# Minibinder variants against a bacterial sugar phosphate isomerase/epimerase

Target sequence: MLFPTPPRLQIIANLWTLWDHPSAQREWSLERKFAAIKEAGFDGFTWQLDREHGELARKHGLLAIGFVSSANPGEFAGLIRQNVDGGARRINVQLGNHDTPVPESIDMAIRFLEEGEKQGVPCDIEVHRDTCTETPEKTYAIAAGYQRATGRLLPITWDFSHFAVVKHLAPPYWDRLIESPELIRHARQFHFRPFNGHHCQVPVTDGTGKLSLELQQWLPALEKLVETWLEGDQSGAELYACPEMGPLRGGYNLAQLPDSWSEAKILRGLIKDTWEKAEARRRTGTKPSRHDLIQL

Starting binder sequence: SSGVSEEDVVNILRDVLEEITGYDMNIPEYEIYMIAKRSAESKRFIEKLKEYSKKHGKDYDEVVKRLKEIAKKFGFEI

This is the structural model for those sequences.
Amino acid sequence: MLFPTPPRLQIIANLWTLWDHPSAQREWSLERKFAAIKEAGFDGFTWQLDREHGELARKHGLLAIGFVSSANPGEFAGLIRQNVDGGARRINVQLGNHDTPVPESIDMAIRFLEEGEKQGVPCDIEVHRDTCTETPEKTYAIAAGYQRATGRLLPITWDFSHFAVVKHLAPPYWDRLIESPELIRHARQFHFRPFNGHHCQVPVTDGTGKLSLELQQWLPALEKLVETWLEGDQSGAELYACPEMGPLRGGYNLAQLPDSWSEAKILRGLIKDTWEKAEARRRTGTKPSRHDLIQL
Amino acid sequence: SSGVSEEDVVNILRDVLEEITGYDMNIPEYEIYMIAKRSAESKRFIEKLKEYSKKHGKDYDEVVKRLKEIAKKFGFEI
């Protein structure tokens, strides 16, 4: 089946990856970070935005994805406004905490997402440890309650590394990644990185220049996610994919992790290749007769 | 005092959050600050921040001041 307006992949760098890059003493300026992001072929970046981020994003031709962390509905409007003033195309939110009960979490999600609508910016609730959406069970309960209250699917930023760590998942991850294909197809933001049941991030490469074992085990999950997403009605939609690799300092503090910026660039290429292969398979799998064929 | 480092703040926060959550807070510093942001208005968080500041030999007001400076780097207020 062909989409009237083909969906687009937007690959988003996380400014966290460039924290103290290349070192604390020689950290790049914000402007240099944006230039590097553009040069590496990223379509945009994500951070807690202010006006300076918006100005530099426009200067360098980068999309900006906002970020909010909050458990207080009283501050939602101000935090959303700050990111909108910073040029947010969408906002990713870490909402509540591990103790936030499901009913309160549903209320917070409704309030945050409605405020985003009032301000004209789409928002997505991030799966993340120590948020209201830290486990599959709570996430699906909140999504069900949100749908009952609003008639809408919960917009989620998927980061399955947190599910894997909290639930000690092992490859293959398909049961957890496709548990709700409907919520996957509805999503617009994904944080992608190789992980296992113990670490939200593992190396992309193995120190010899080859892909690590963990990355190779993760790639089928990435393929399945992209394929599942493309099965939805995605005409004119954008998928925002963030290869989220945390730095040494301010991140995981594991000296054996390869340079996170280098690893994020490799992962960007792998995500792009996976998308291109999945898009090509979808096109060839549903060929209409020649008299019915409309190419986009 | 002006002797409160970023490392001091993150170590105090790890202790506070480990006590109030019961979870192992050997996680990225960025996540520690995001959890602190989501917890900052809790009475229990504030009480434990005072307690652990003392345990680490740091003045609470200076810890809070330093924490607010760090939060500003991340683009939010605590």
């Amino acid at each position: 089946m062909l989409f009237p307006t083909p969906p687009r992949l937007q690959i988003i760098a996380n400014l966290w990856t460039l924290w103290d890059h290349p070192s604390a003493q020689r950290e790049w300026s914000l402007e240099r970070k944006f230039a590097a992001i553009k040069e590496a072929g990223f379509d945009g970046f994500t951070w807690q935005l202010d006006r300076e981020h918006g100005e530099l994003a426009r200067k360098h031709g980068l999309l900006a994805i906002g970020f909010v962390s909050s458990a207080n509905p009283g501050e939602f409007a101000g935090l959303i406004r700050q990111n909108v003033d910073g040029g947010a195309r969408r906002i990713n939110v870490q909402l509540g905490n591990h103790d936030t009960p499901v009913p309160e979490s549903i209320d917070m999600a409704i309030r945050f997402l409605e405020e985003g609508e009032k301000q004209g910016v789409p928002c997505d609730i991030e799966v993340h440890r120590d948020t209201c959406t830290e486990t599959p069970e709570k996430t699906y309960a909140i999504a069900a309650g949100y749908q009952r209250a609003t008639g809408r699917l919960l917009p989620i930023t998927w980061d399955f590394s947190h599910f894997a760590v909290v639930k000690h998942l092992a490859p293959p991850y398909w049961d957890r990644l496709i548990e709700s294909p409907e919520l996957i197809r509805h999503a617009r933001q994904f944080h992608f990185r190789p992980f296992n049941g113990h670490h939200c991030q593992v190396p992309v490469t193995d120190g010899t220049g080859k892909l690590s074992l963990e990355l190779q085990q993760w790639l089928p999950a990435l393929e399945k996610l992209v394929e599942t997403w493309l099965e939805g009605d995605q005409s004119g939609a954008e998928l925002y994919a963030c290869p989220e690799m945390g730095p040494l300092r301010g991140g995981y503090n594991l000296a054996q992790l390869p340079d996170s910026w280098s690893e994020a660039k490799i992962l960007r290429g792998l995500i792009k290749d996976t998308w291109e292969k999945a898009e090509a398979r979808r096109r060839t799998g549903t060929k209409p007769s020649r008299h019915d064929l409309i190419q986009l | 005092s002006s002797g409160v480092s970023e490392e001091d703040v993150v170590n105090i926060l790890r202790d506070v959050l480990e006590e109030i959550t019961g979870y192992d807070m050997n996680i990225p510093e960025y996540e520690i600050y995001m959890i602190a942001k989501r917890s900052a208005e809790s009475k229990r968080f504030i009480e434990k921040l005072k307690e652990y500041s003392k345990k680490h030999g740091k003045d609470y007001d200076e810890v809070v001041k330093r924490l607010k400076e760090i939060a500003k780097k991340f683009g939010f207020e605590i």

Every structure and every effect on binding described here is a computer prediction, not a measurement.

## The start of helix 2 and the loop before it

The first mutant carries the binder mutation I27->L and ranks about level with the starting design. In this loop, leucine rests against target R129 just as isoleucine does, and the backbone of binder T21 gains a hydrogen bond to target H98. The contact appears indifferent to where the aliphatic side chain branches, and I27 stays.

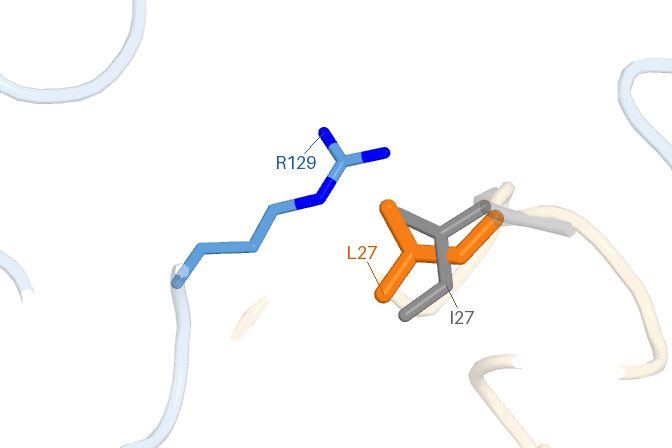
Binder mutation I27->L beside target R129, with the old side chain in gray, the new one in orange and the target in blue. Here and below, any dashes link polar atoms that lie close in one sampled model; the text follows the consensus of the predictions, so the two can differ.

Y30->F, in helix 2, raises the predicted affinity. The tyrosine lies against target W16 and W47, hydrogen-bonds to target Q48 and makes a backbone hydrogen bond with target G250. Phenylalanine gives up these bonds but stays against the tryptophans, which suggests that the ring matters more than its hydroxyl.

Elsewhere, binder R14 and N26 gain hydrogen bonds to the target backbone at G250 and Y252, binder E29 forms a salt bridge with target R249, and binder I27 leaves target R129. The F30 mutant becomes the best design so far.

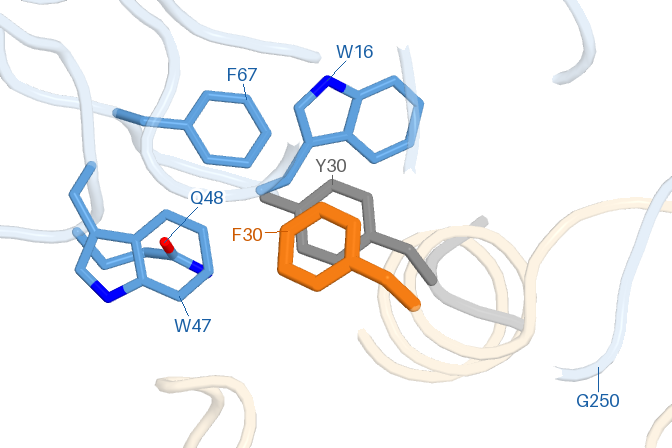
Binder mutation Y30->F with target W16, W47, Q48, F67 and G250.

## Helix 2 and its surroundings

Together, K37->D in helix 2 and F76->S near the binder's C-terminus are predicted to destabilize the complex greatly. K37 forms a salt bridge with target E75 and a hydrogen bond to the backbone of target S69, while F76 covers target Q48, F67 and S69. The mutant cannot be placed reliably on the target, so its contacts are unknown. Aspartate may repel E75, and serine would remove a broad nonpolar surface, but the two effects cannot be separated. Neither mutation is kept.

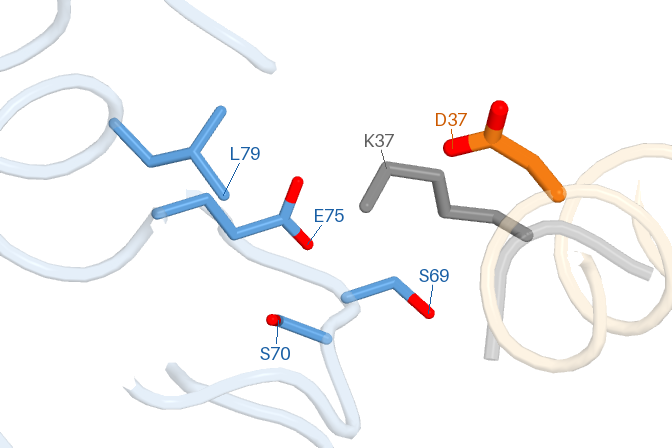
Binder mutation K37->D, laid onto the earlier design's pose, with target S69, S70, E75 and L79.

With F30->S, the binder scores far below the best design so far. The phenyl ring sits against target W16 and W47, whereas the serine mutant finds no well-defined binding position. Serine is probably too small and polar to fill a space that accepts either tyrosine or phenylalanine, so F30 remains.

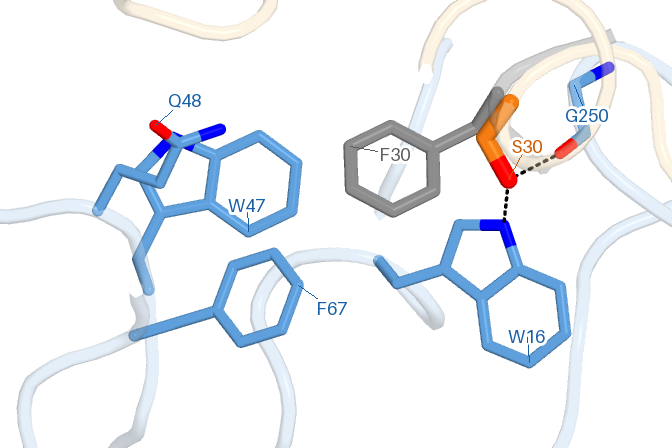
Binder mutation F30->S with target W16, W47, Q48, F67 and G250.

The mutant combining T21->V in helix 1 with K37->Y is much less likely to bind, by the model. Valine removes the hydroxyl from a threonine that touches target H98, and tyrosine replaces the positive charge facing target E75 with a bulky neutral ring. No trustworthy complex emerges, and both mutations are dropped. Both mutants lacking K37 fare badly, which hints that its salt bridge matters, although each carries a second mutation that could be responsible.

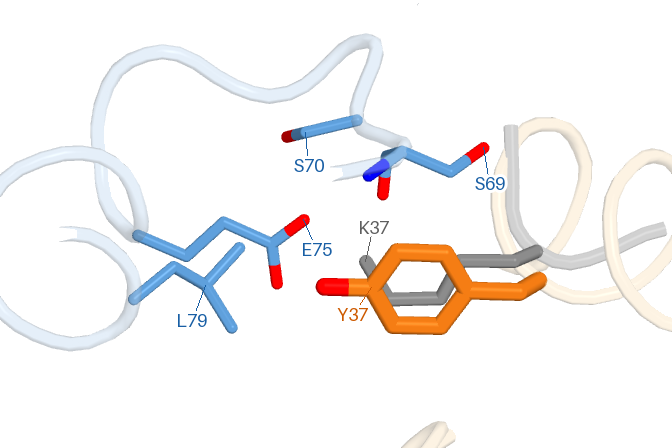
Binder mutation K37->Y, superimposed on the earlier design's pose, with target S69, S70, E75 and L79.

P28->L makes the predicted affinity fall sharply. The proline lies just before helix 2, nestled against target G251 and Y252, and with leucine the binder's placement becomes uncertain. Proline is compact and restricts its own backbone, so leucine may crowd the target loop, loosen the binder loop, or both. P28 is retained.

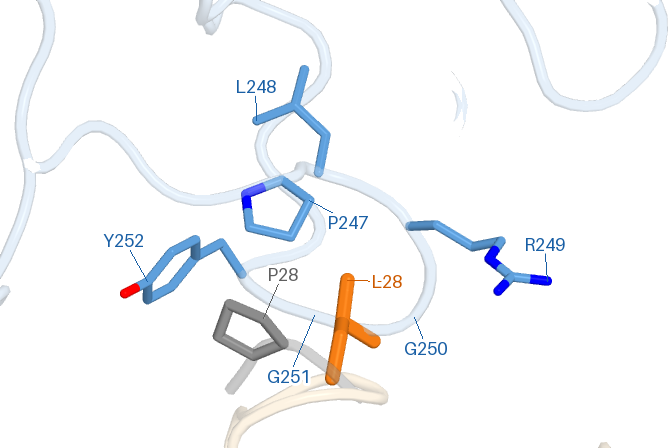
Binder mutation P28->L, laid onto the earlier design's pose, with target residues P247 through Y252.

Pairing P28->F with E31->K gives a mutant that ranks far lower than the best design so far. Besides replacing the proline beside target G251 and Y252, it reverses the charge of a helix 2 glutamate that touches target H128 and forms a salt bridge with target R129. The model offers no dependable arrangement for it. Lysine could be repelled by R129, but the leucine mutant suggests that losing proline may be damaging enough alone. Neither mutation is carried forward.

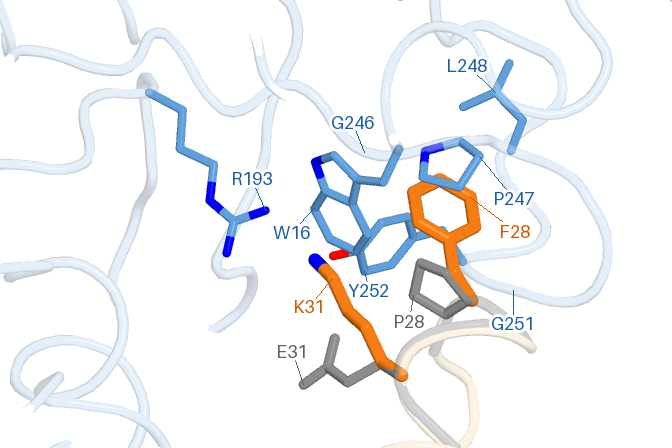
The P28->F, E31->K binder mutant, placed on the earlier design's pose, with target residues including W16, R193, G251 and Y252.

Farther along helix 2, R38->L is predicted to destabilize the complex severely. The arginine hydrogen-bonds to target S69 and Q94 and to the target backbone at G96 and D130, and it also forms a salt bridge with D130. A leucine side chain is shorter and can make none of these polar interactions, which plausibly explains why the mutant has no clear docking position. The binder keeps R38.

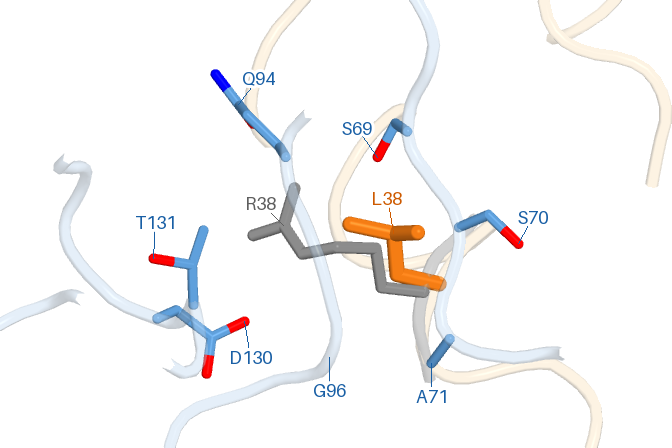
Binder mutation R38->L, laid onto the earlier design's pose, with target residues including S69, Q94, G96 and D130.

When L17->F in helix 1 is combined with M34->A in helix 2, predicted affinity rises by a large margin. L17 has no persistent contact with the target, and F17 only grazes target D130. M34 lies against target F67, Q94 and H128, whereas A34 retains only the backbone hydrogen bond to target S69. Binder Y23 shifts from target D130 to R129 and V166, binder E29 settles against target G250, and binder R14 and N26 lose their hydrogen bonds to the target backbone.

These contacts do not readily explain so large a gain. Alanine might let the helix sit more comfortably, or phenylalanine might adjust the binder's own packing, but neither is tested alone. Both join F30 in the best design so far.

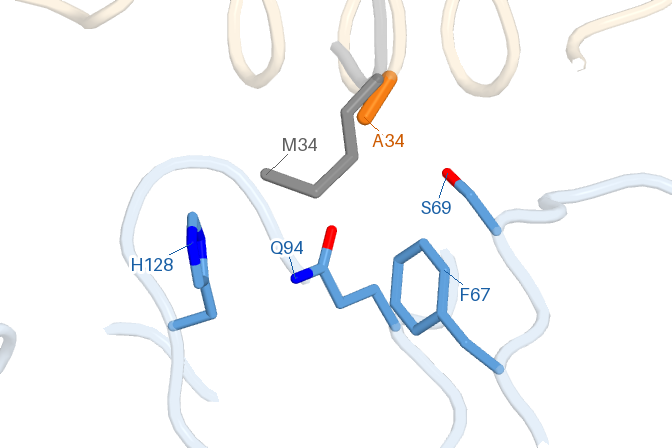
Binder mutation M34->A with target F67, S69, Q94 and H128.

## The flanking helices

In helix 4, F74->S scores far below this updated design. Phenylalanine leans on target W19 while its backbone hydrogen-bonds to target Q48. Serine hardly reaches W19, and the backbone bond disappears too. The ring probably both buries nonpolar surface and holds this end of the binder in place, and F74 is kept.

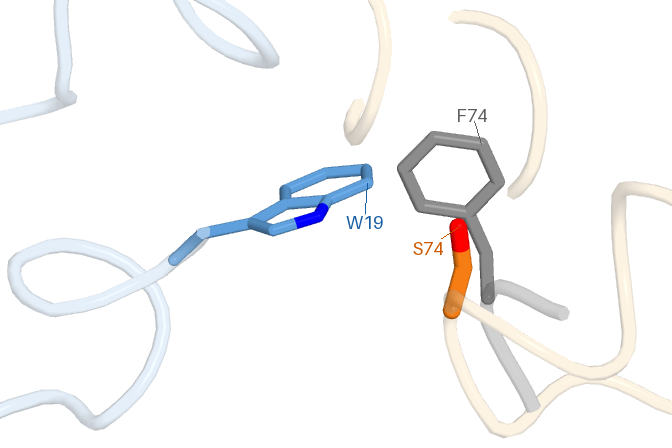
Binder mutation F74->S beside target W19.

R44->F, in helix 3, leaves the binder far less likely to bind, according to the model. Arginine forms a salt bridge with target D99, whereas phenylalanine makes no lasting contact with the target. A neutral ring seems a poor substitute for a positive charge opposite this carboxylate, so R44 stays.

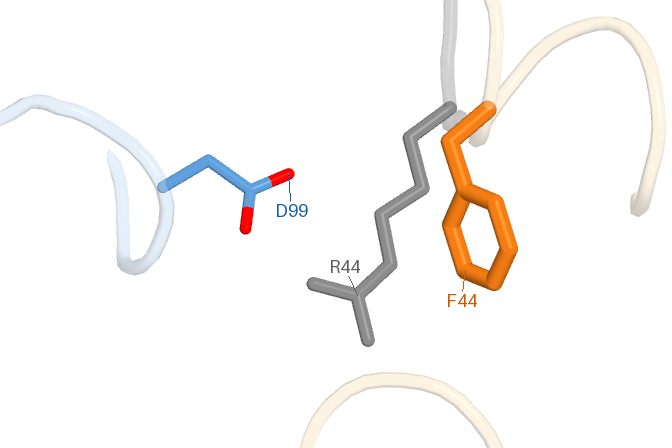
Binder mutation R44->F beside target D99.

The helix 1 mutant T21->I ranks lower than the best design so far. Threonine touches target H98 and D130, but isoleucine touches only D130. Meanwhile, binder R38 regains a salt bridge with target D130 and loses contact with target L95. The smaller, polar threonine may simply suit this polar stretch of the target better, and it is retained.

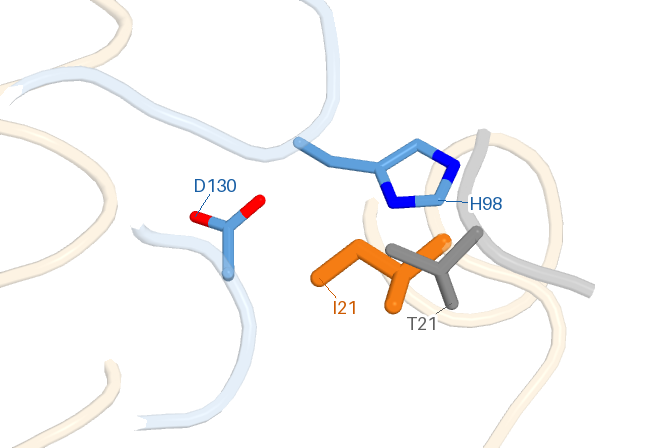
Binder mutation T21->I with target H98 and D130.

## The acidic residues of helix 2

E31->D is predicted to stabilize the complex. Glutamate touches target H128 and R129 and forms a salt bridge with the latter. Aspartate, one methylene shorter, leaves R129 and adds a hydrogen bond to its contact with H128. Binder Y23 also parts from target R129. A short acid bonded to the histidine appears to be worth more here than a longer, more flexible one paired with the arginine. D31 becomes part of the best design so far.

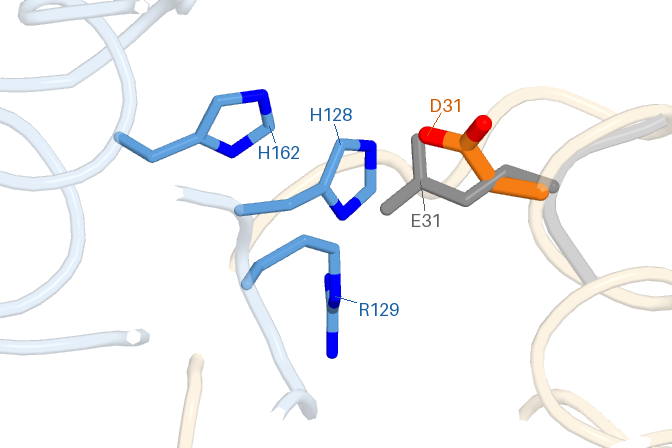
Binder mutation E31->D with target H128, R129 and H162.

With E29->R, predicted affinity falls. Both residues lie against target G250 and share a backbone hydrogen bond with target G251, so the local contacts do not explain the difference. Farther away, binder T21 loses contact with target D130 and binder F74 with target G250, while the backbone of binder I20 gains a hydrogen bond to target H98. A positive charge near target R249 may be unfavorable, and E29 stays.

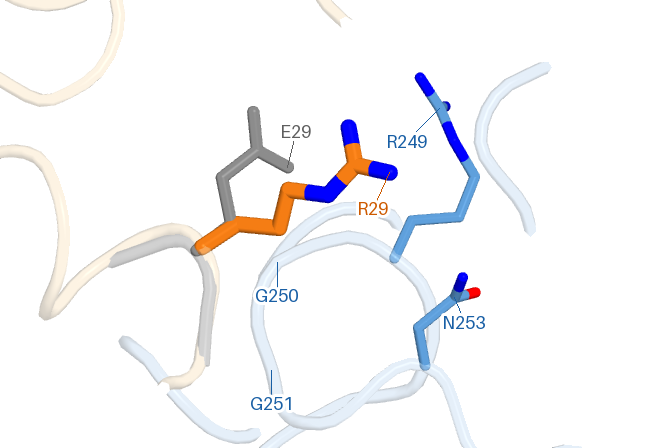
Binder mutation E29->R with target R249, G250, G251 and N253.

## The interface as a whole

The best design overall carries L17->F, Y30->F, E31->D and M34->A. It ranks far higher than the starting design, and its interface is predicted with confidence.

Its sequence is: SSGVSEEDVVNILRDVFEEITGYDMNIPEFDIYAIAKRSAESKRFIEKLKEYSKKHGKDYDEVVKRLKEIAKKFGFEI

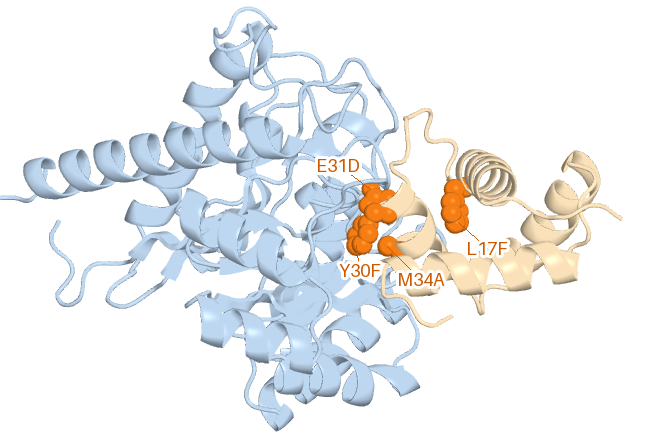
The whole final complex, with the target in pale blue, the binder in pale orange and the side chains that differ from the start as orange spheres.

The predictions favor a binder that meets the target's tryptophans with aromatic rings: F30 against target W16 and W47, and F74 against target W19. They also favor a compact proline at binder position 28, beside target G251 and Y252. On the polar side of the interface, they call for binder R38 to hydrogen-bond around target S69, Q94, G96 and D130, and for binder R44 to pair with target D99. Binder K37, opposite target E75, and binder F76 probably contribute too, although that evidence comes only from double mutants.

Elsewhere on the binder, the model prefers aspartate to glutamate at 31, threonine to isoleucine at 21, and F17 and A34 as a pair, while accepting isoleucine or leucine at 27. It disfavors serine in place of the aromatic anchors, nonpolar replacements for R38 or R44, bulky residues at 28 and arginine at 29.